# Exploring a minibinder against Antitoxin

The target is Antitoxin.

Target sequence: MTVTAMRQAKQGKDDHSPVVAAFWDFSAGREKLSEAERLQQIRDGFAADLVQAVKATFTLPERSLETLLNASISTLERRRRERKVLDPVASERLDRIAMVCQLAEDVFESRQAAAEWMSRANRSLGDQAPIMLCETEIGAKQVRRVLNALDWGGAA

Starting binder sequence: MKFLVARLRKHMSDEFVDALLRLIRQGADRADLEAFLAENAGDNPEAHDIVESHLDAMDRMISQ

Co-folded model of the target and the binder:
Amino acid sequence: MTVTAMRQAKQGKDDHSPVVAAFWDFSAGREKLSEAERLQQIRDGFAADLVQAVKATFTLPERSLETLLNASISTLERRRRERKVLDPVASERLDRIAMVCQLAEDVFESRQAAAEWMSRANRSLGDQAPIMLCETEIGAKQVRRVLNALDWGGAA
Amino acid sequence: MKFLVARLRKHMSDEFVDALLRLIRQGADRADLEAFLAENAGDNPEAHDIVESHLDAMDRMISQ
Repeated sequence: MTVTAMRQAKQGKDDHSPVVAAFWDFSAGREKLSEAERLQQIRDGFAADLVQAVKATFTLPERSLETLLNASISTLERRRRERKVLDPVASERLDRIAMVCQLAEDVFESRQAAAEWMSRANRSLGDQAPIMLCETEIGAKQVRRVLNALDWGGAA
Repeated sequence: MKFLVARLRKHMSDEFVDALLRLIRQGADRADLEAFLAENAGDNPEAHDIVESHLDAMDRMISQ
């Protein structure tokens, strides 16, 4: 079986989507922030609109999105309709995801490649998608370790 | 990744490098990458050395 044959799984490709661009713009803006600024933004809460940006960027099923953000779809949609912010737990998880994604973007030098890697089951990570490991800080640490290994393996 | 890519492109086609990168993006582990190398690199010793050295370095970094 060739690598090309394994790519036949159906996936939406919309890296040119305004919603996907919104995720990466959010993610890119975080590199400039101090830890104190990140903490304040998490406490203030991120716009619920970012939930759809995450869903679209990583092609997440609704159940995965609920697990990742610790909230039901109905709760997330209500906050979006009401133009409210996400609670601190969801906001902290979004911050963590965005930070890992910046490392992924640096490693792959492509937002599309980073999104693919983050969303696909990874055999080095117990067949879990890296983005789902970002549910916890320990899981995100494992993801960063793999990304750094990919980046630094040829630098010596 | 840029160092791996830059070194490989001196010895292998763009198609080879692109296929390797796609496999990595799809979550391949060492065994998958070894199989790809065996099937697609022929007897190009530079490509084998570059990829194997990269895989060895990754294993060291991941294993703590």

All structures and outcomes here are computer predictions, and none has been confirmed by experiment.

## Round 1

What happens when the binder's Gln26 is changed to Ala?

Result: The variant scores far below the starting design, which serves as the reference. Gln26, in the second helix, rests against the target's Arg120, and with Ala the binder can no longer be placed reliably. A methyl group is probably too short to preserve that contact.

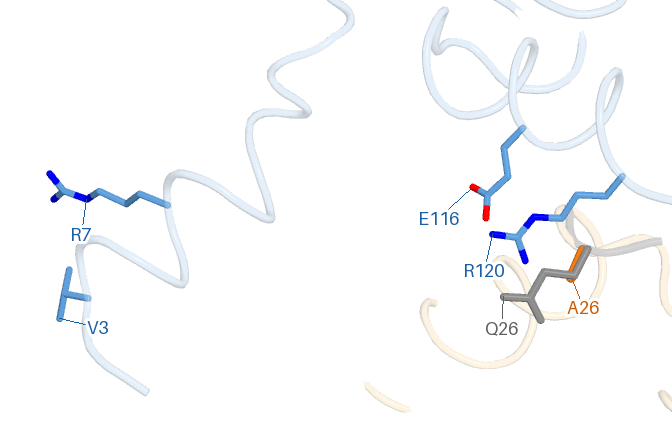
Gln26 to Ala near the target's Glu116 and Arg120, with the old side chain gray, the new one orange and target residues blue. Each close-up shows one of several predicted models, with close polar atoms joined by dashes; some don't hold up in repeat predictions, and the text doesn't count them.

## Round 2

How does the binder fare with Lys2 to Glu and Ile24 to Leu?

Result: It ranks much worse, and its position on the target becomes uncertain. In the first helix, Lys2 only grazes the target's Glu109, where Glu could bring repulsion. In the second, Ile24 meets the target's hydrophobic Phe108 and Leu150, which Leu's different branching may fit less well. Either replacement could be responsible.

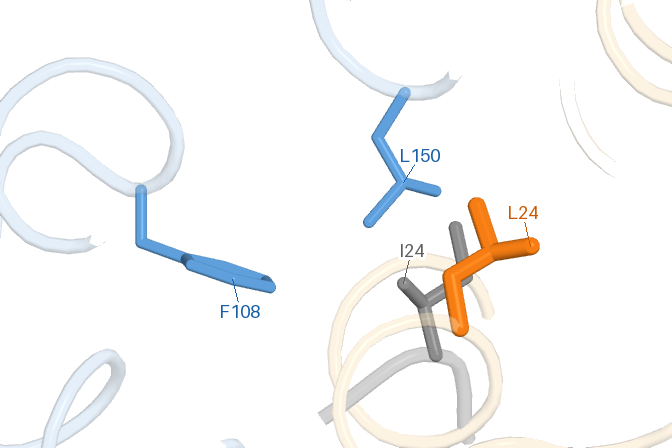
Ile24 to Leu, laid onto the earlier design's pose, with the target's Phe108 and Leu150.

## Round 3

What is the effect of Asp29 to Thr in the binder?

Result: The replacement is predicted to be severely damaging. Asp29 lies in the loop after the second helix, against the target's Arg123, whereas the Thr variant has no dependable placement. Losing a negative charge beside that arginine may matter, as may adding a branched side chain to the loop.

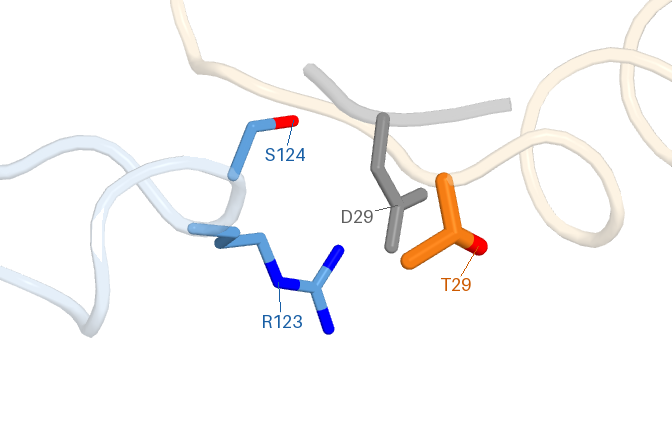
Asp29 to Thr with the target's Arg123 and Ser124.

## Round 4

What comes of pairing Leu23 to Ala with Phe36 to Met?

Result: The pair scores far below the reference, leaving the modelled complex in doubt. These binder residues, in the second and third helices, have no persistent contact with the target, so interface contacts do not explain the drop. Altering two large hydrophobic side chains might disturb the binder's own core.

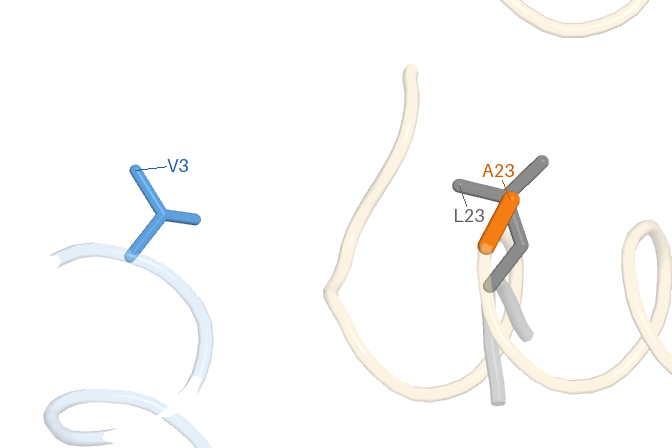
Leu23 to Ala with the target's Val3.

## Round 5

How does Asp32 to Glu affect the binder?

Result: It is expected to hurt greatly. From the third helix, Asp32 lies against the target's Arg123 and forms a salt bridge with it. Glu keeps the charge but is one carbon longer, and no trustworthy arrangement emerges. This suggests that the site depends on reach and geometry, and that charge alone is insufficient.

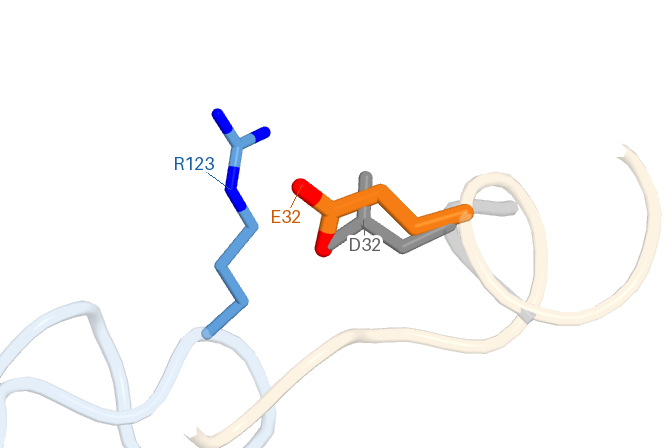
Asp32 to Glu with the target's Arg123.

## Round 6

What follows from combining Asp32 to Gln with Glu39 to Lys?

Result: The variant ranks far worse and cannot be positioned with confidence. Gln is longer than Asp and neutral, so it cannot form the salt bridge to the target's Arg123. The binder's Glu39, further along the third helix, makes no lasting target contact. Round 5 makes position 32 the likelier cause, though Lys39 may contribute.

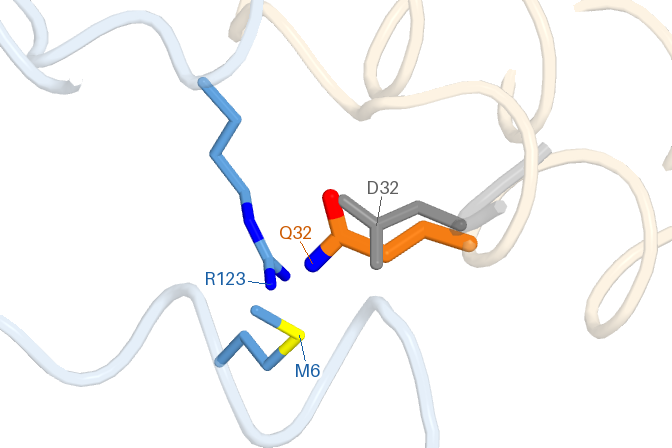
Asp32 to Gln, laid onto the earlier design's pose, with the target's Met6 and Arg123.

## Round 7

What does Ala57 to Ser do in the binder's fourth helix?

Result: It scores below the reference. Ala57 sits against the target's Gly153, while Ser only brushes the target's Trp152. The binder's Asp32 also loses its close packing with the target's Arg123. A small nonpolar group may suit the exposed backbone of a glycine better than a hydroxyl does, and Ala also favors helices more than Ser.

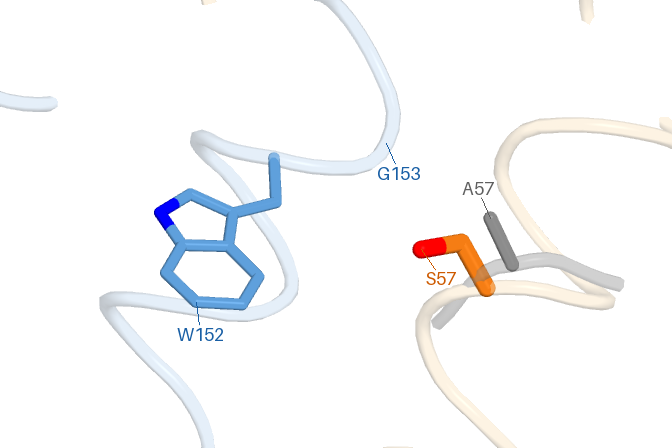
Ala57 to Ser with the target's Trp152 and Gly153.

## Round 8

How does the binder respond to Asp32 to Tyr?

Result: Heavy damage is predicted, with no clear placement on the target. Tyr puts a bulky, uncharged ring where Asp pairs with the target's Arg123. Taken with the Glu and Gln variants, this points to a need for a side chain that is both short and acidic.

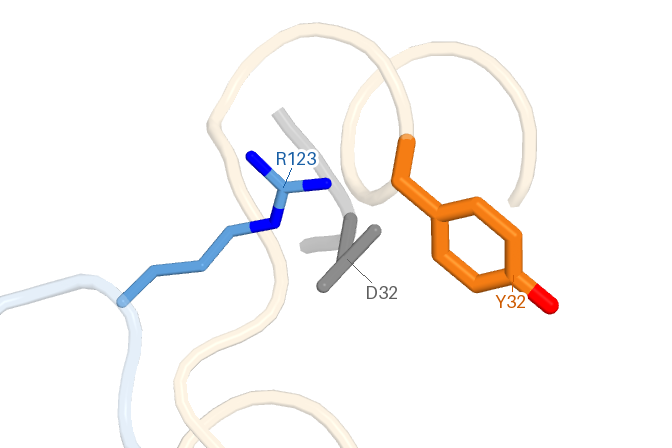
Asp32 to Tyr with the target's Arg123.

## Round 9

Where does His54 to Gln leave the binder?

Result: It ranks better, and this variant becomes the reference. In the fourth helix, His54 leans on the target's Gly153 and hydrogen bonds to the backbone of Gly154. Gln keeps that bond and adds one to the backbone of the target's Ala149. Its flexible amide plausibly reaches these groups more easily than a rigid ring.

Other contacts shift too. The binder's Met1 gains a backbone-to-backbone hydrogen bond with the target's Val107, its Phe3 meets Trp152, and its Met61 backbone bonds to Arg145. Meanwhile, the binder's Met58 and Ile62 lose contact with the target's Ala149, and Met61 with Asn148.

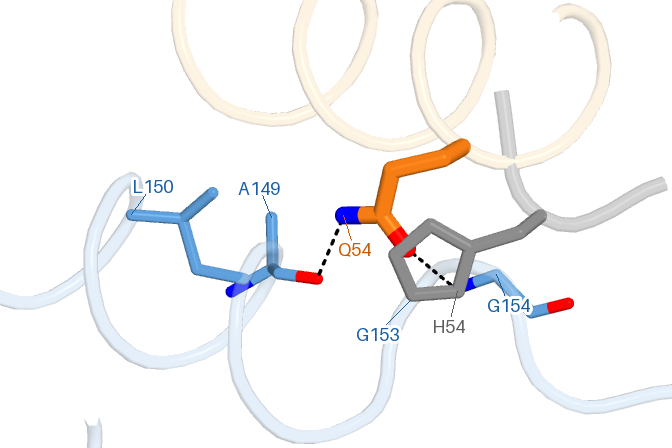
His54 to Gln with the target's Ala149, Leu150, Gly153 and Gly154.

## Round 10

What happens with Arg60 to Glu alongside Gln64 to Arg?

Result: The combination scores far below the new reference, and the binding arrangement is unresolved. The binder's Arg60, in the fourth helix, has no regular target partner, but its terminal Gln64 touches the target's Arg145. Putting another arginine there could cause repulsion, although the two effects cannot be separated.

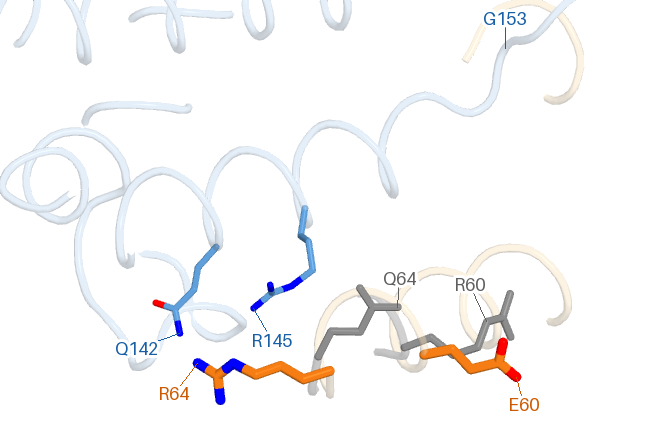
Gln64 to Arg and Arg60 to Glu with the target's Gln142, Arg145 and Gly153.

## Round 11

What is the outcome of Arg25 to His in the binder's second helix?

Result: The replacement is expected to hurt badly. Arg25 lies across the target's Phe108 and Ala113 and forms a salt bridge with Glu116. With His, the model finds no convincing placement. Shorter and mostly neutral, His probably cannot supply the same combination of nonpolar contact and charge pairing.

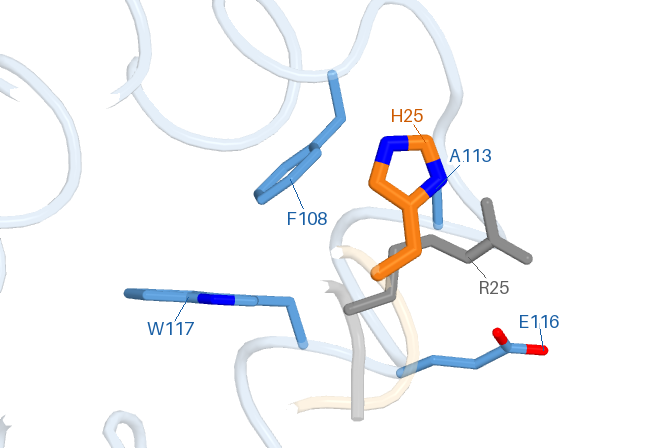
Arg25 to His with the target's Phe108, Ala113, Glu116 and Trp117.

## Round 12

What does Glu39 to Gln do to the binder?

Result: It is predicted to be tolerated, ranking about level with the reference, and is not carried forward. Neither side chain keeps a contact with the target, so the negative charge here appears dispensable. That does not show whether the Lys tried in round 6 is harmless.

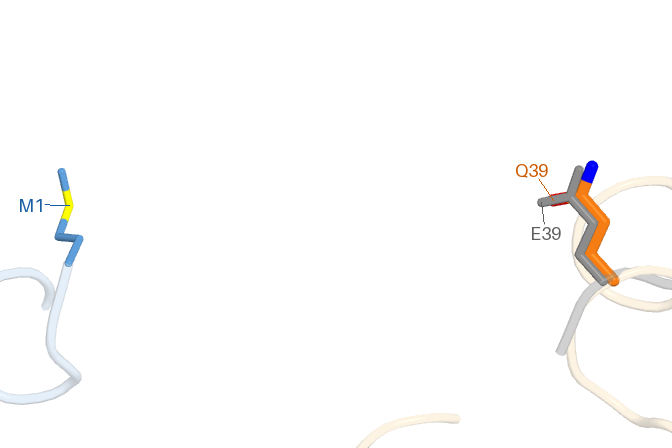
The binder's Glu39 to Gln replacement with the target's Met1.

## Round 13

How do His48 to Ala and Met61 to Ala work together in the binder's fourth helix?

Result: They are predicted to be strongly advantageous, and both enter the reference. Position 48 stays clear of the target before and after. Ala61 retains Met's packing and backbone hydrogen bond with the target's Arg145, while trading contact with Ala149 for Val146. The binder's Ile62 leaves Val146 and gains a backbone hydrogen bond to the target's Gln142, and its Met1 loses one to Asp151.

A smaller residue at 61 may let the helix end settle closer, and Ala48 may steady the helix. Neither is tested alone, so the credit belongs to the pair.

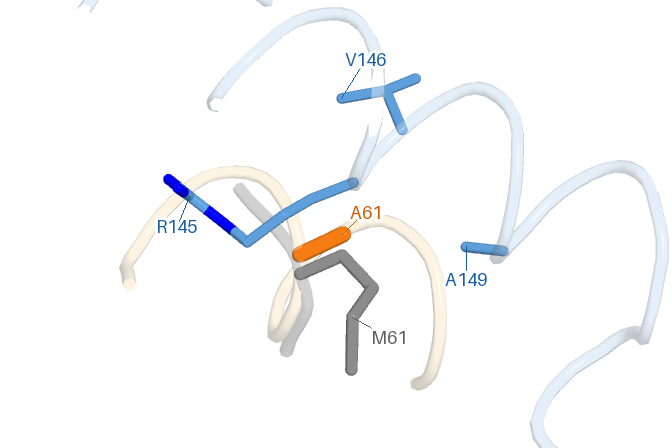
Met61 to Ala with the target's Arg145, Val146 and Ala149.

## Round 14

What results from Phe3 to Trp together with Arg25 to Lys?

Result: This variant ranks much worse than the updated reference. In the first helix, Trp3 meets the target's Trp152 just as Phe does. Lys25 still touches the target's Phe108 and Ala113 but loses Glu116, salt bridge included. The binder's Gly27 also loses its backbone hydrogen bond with the target's Arg123, while Ala57 regains contact with Gly153.

As with His, the loss of arginine's long reach and broad charged tip is a plausible cause, but Trp3 may share the blame.

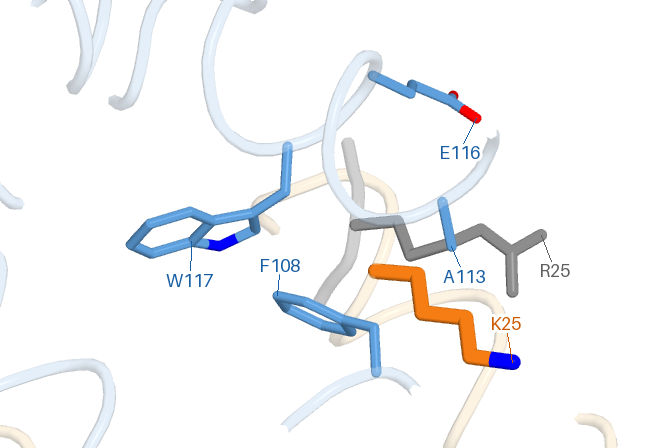
Arg25 to Lys with the target's Phe108, Ala113, Glu116 and Trp117.

## Round 15

What is the consequence of Gly27 to Met in the binder?

Result: The variant scores far below the reference and has no reliable position on the target. Gly27, just after the second helix, forms a backbone-to-backbone hydrogen bond with the target's Arg123. Glycine permits tight turns and close approach, either of which a Met side chain could obstruct.

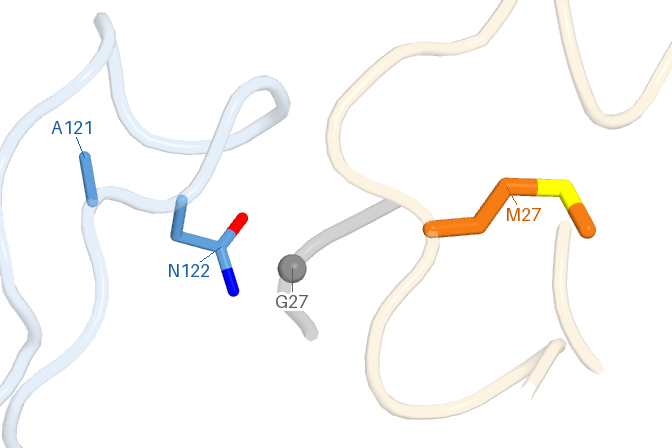
Gly27 to Met, laid onto the earlier design's pose, with the target's Ala121 and Asn122.

## Round 16

How does Ile62 to Thr play out at the end of the binder's fourth helix?

Result: It is expected to hurt. Both residues touch the target's Ser124, but with Thr the backbone hydrogen bond to the target's Gln142 disappears. Since that bond does not use the side chain, the larger, nonpolar Ile may help indirectly by holding the helix end in place.

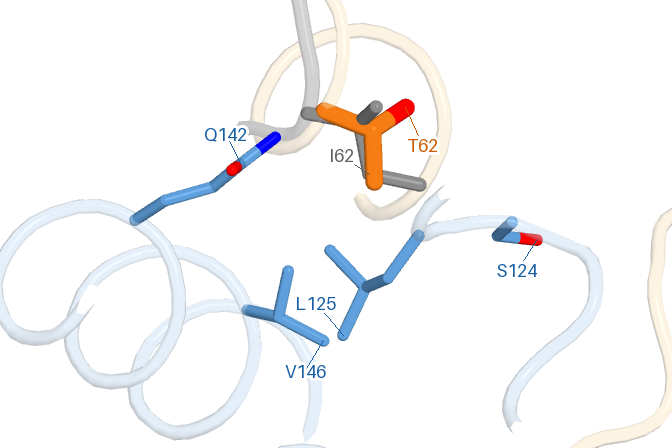
Ile62 to Thr with the target's Ser124, Leu125, Gln142 and Val146.

## Round 17

What does Met1 to Val do at the start of the binder?

Result: It scores about the same as the reference and is not kept. Val preserves the backbone hydrogen bond to the target's Val107 and the contacts with Phe108 and Leu150, but no longer nestles against Val107. The binder's Arg7 gains a hydrogen bond to the target's Gly154 backbone, and its Ala57 meets Gly153. A smaller hydrophobic residue seems sufficient here.

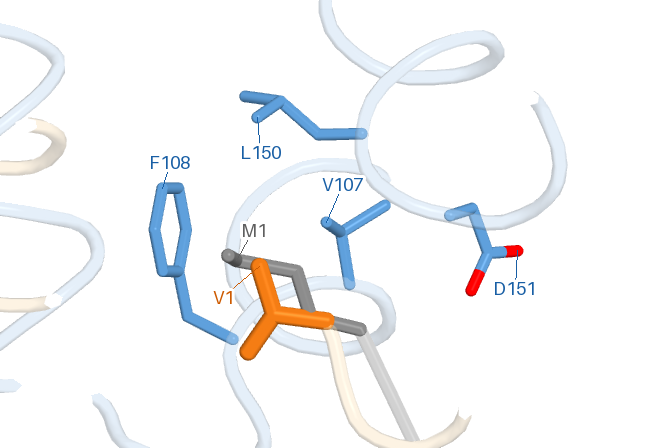
Met1 to Val with the target's Val107, Phe108, Leu150 and Asp151.

## The final design

The best design comes from round 13 and carries His48 to Ala, His54 to Gln and Met61 to Ala. It ranks far better than the start, and its interface is predicted with confidence.

Final binder sequence: MKFLVARLRKHMSDEFVDALLRLIRQGADRADLEAFLAENAGDNPEAADIVESQLDAMDRAISQ

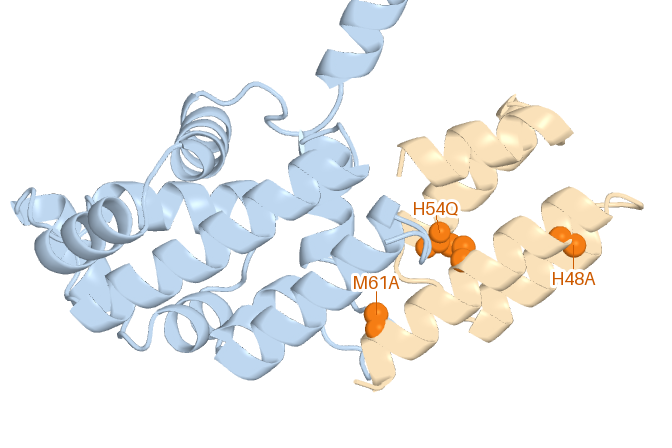
The whole final complex, with the target pale blue, the binder pale orange and side chains that differ from the start as orange spheres.

## What does this target want from a binder?

The predictions favor keeping the binder's stretch from Arg25 to Asp32 precisely fitted. Arg25 spans the target's Phe108, Ala113 and Glu116, and Gln26 reaches Arg120. Around the target's Arg123, the binder's Gly27 offers its backbone, while Asp29 and Asp32 supply short acidic side chains.

Nonpolar binder residues cover the target's hydrophobic patch: Met1, or Val, at Phe108 and Leu150, Ile24 and Met58 at Leu150, and Phe3 at Trp152. Along the fourth helix, the predictions favor an amide at 54 for the target's Ala149 backbone, Ala at 57, Ile at 62, and a small Ala61 against the target's Arg145 and Val146, in combination with Ala48.

They weigh against shortening binder residues 25 or 26, adding a bulky side chain at 27, neutralizing 29, lengthening 32, or placing small hydroxyl-bearing residues at 57 or 62. Even similar side chains can be poor substitutes, most clearly Glu for the binder's Asp32.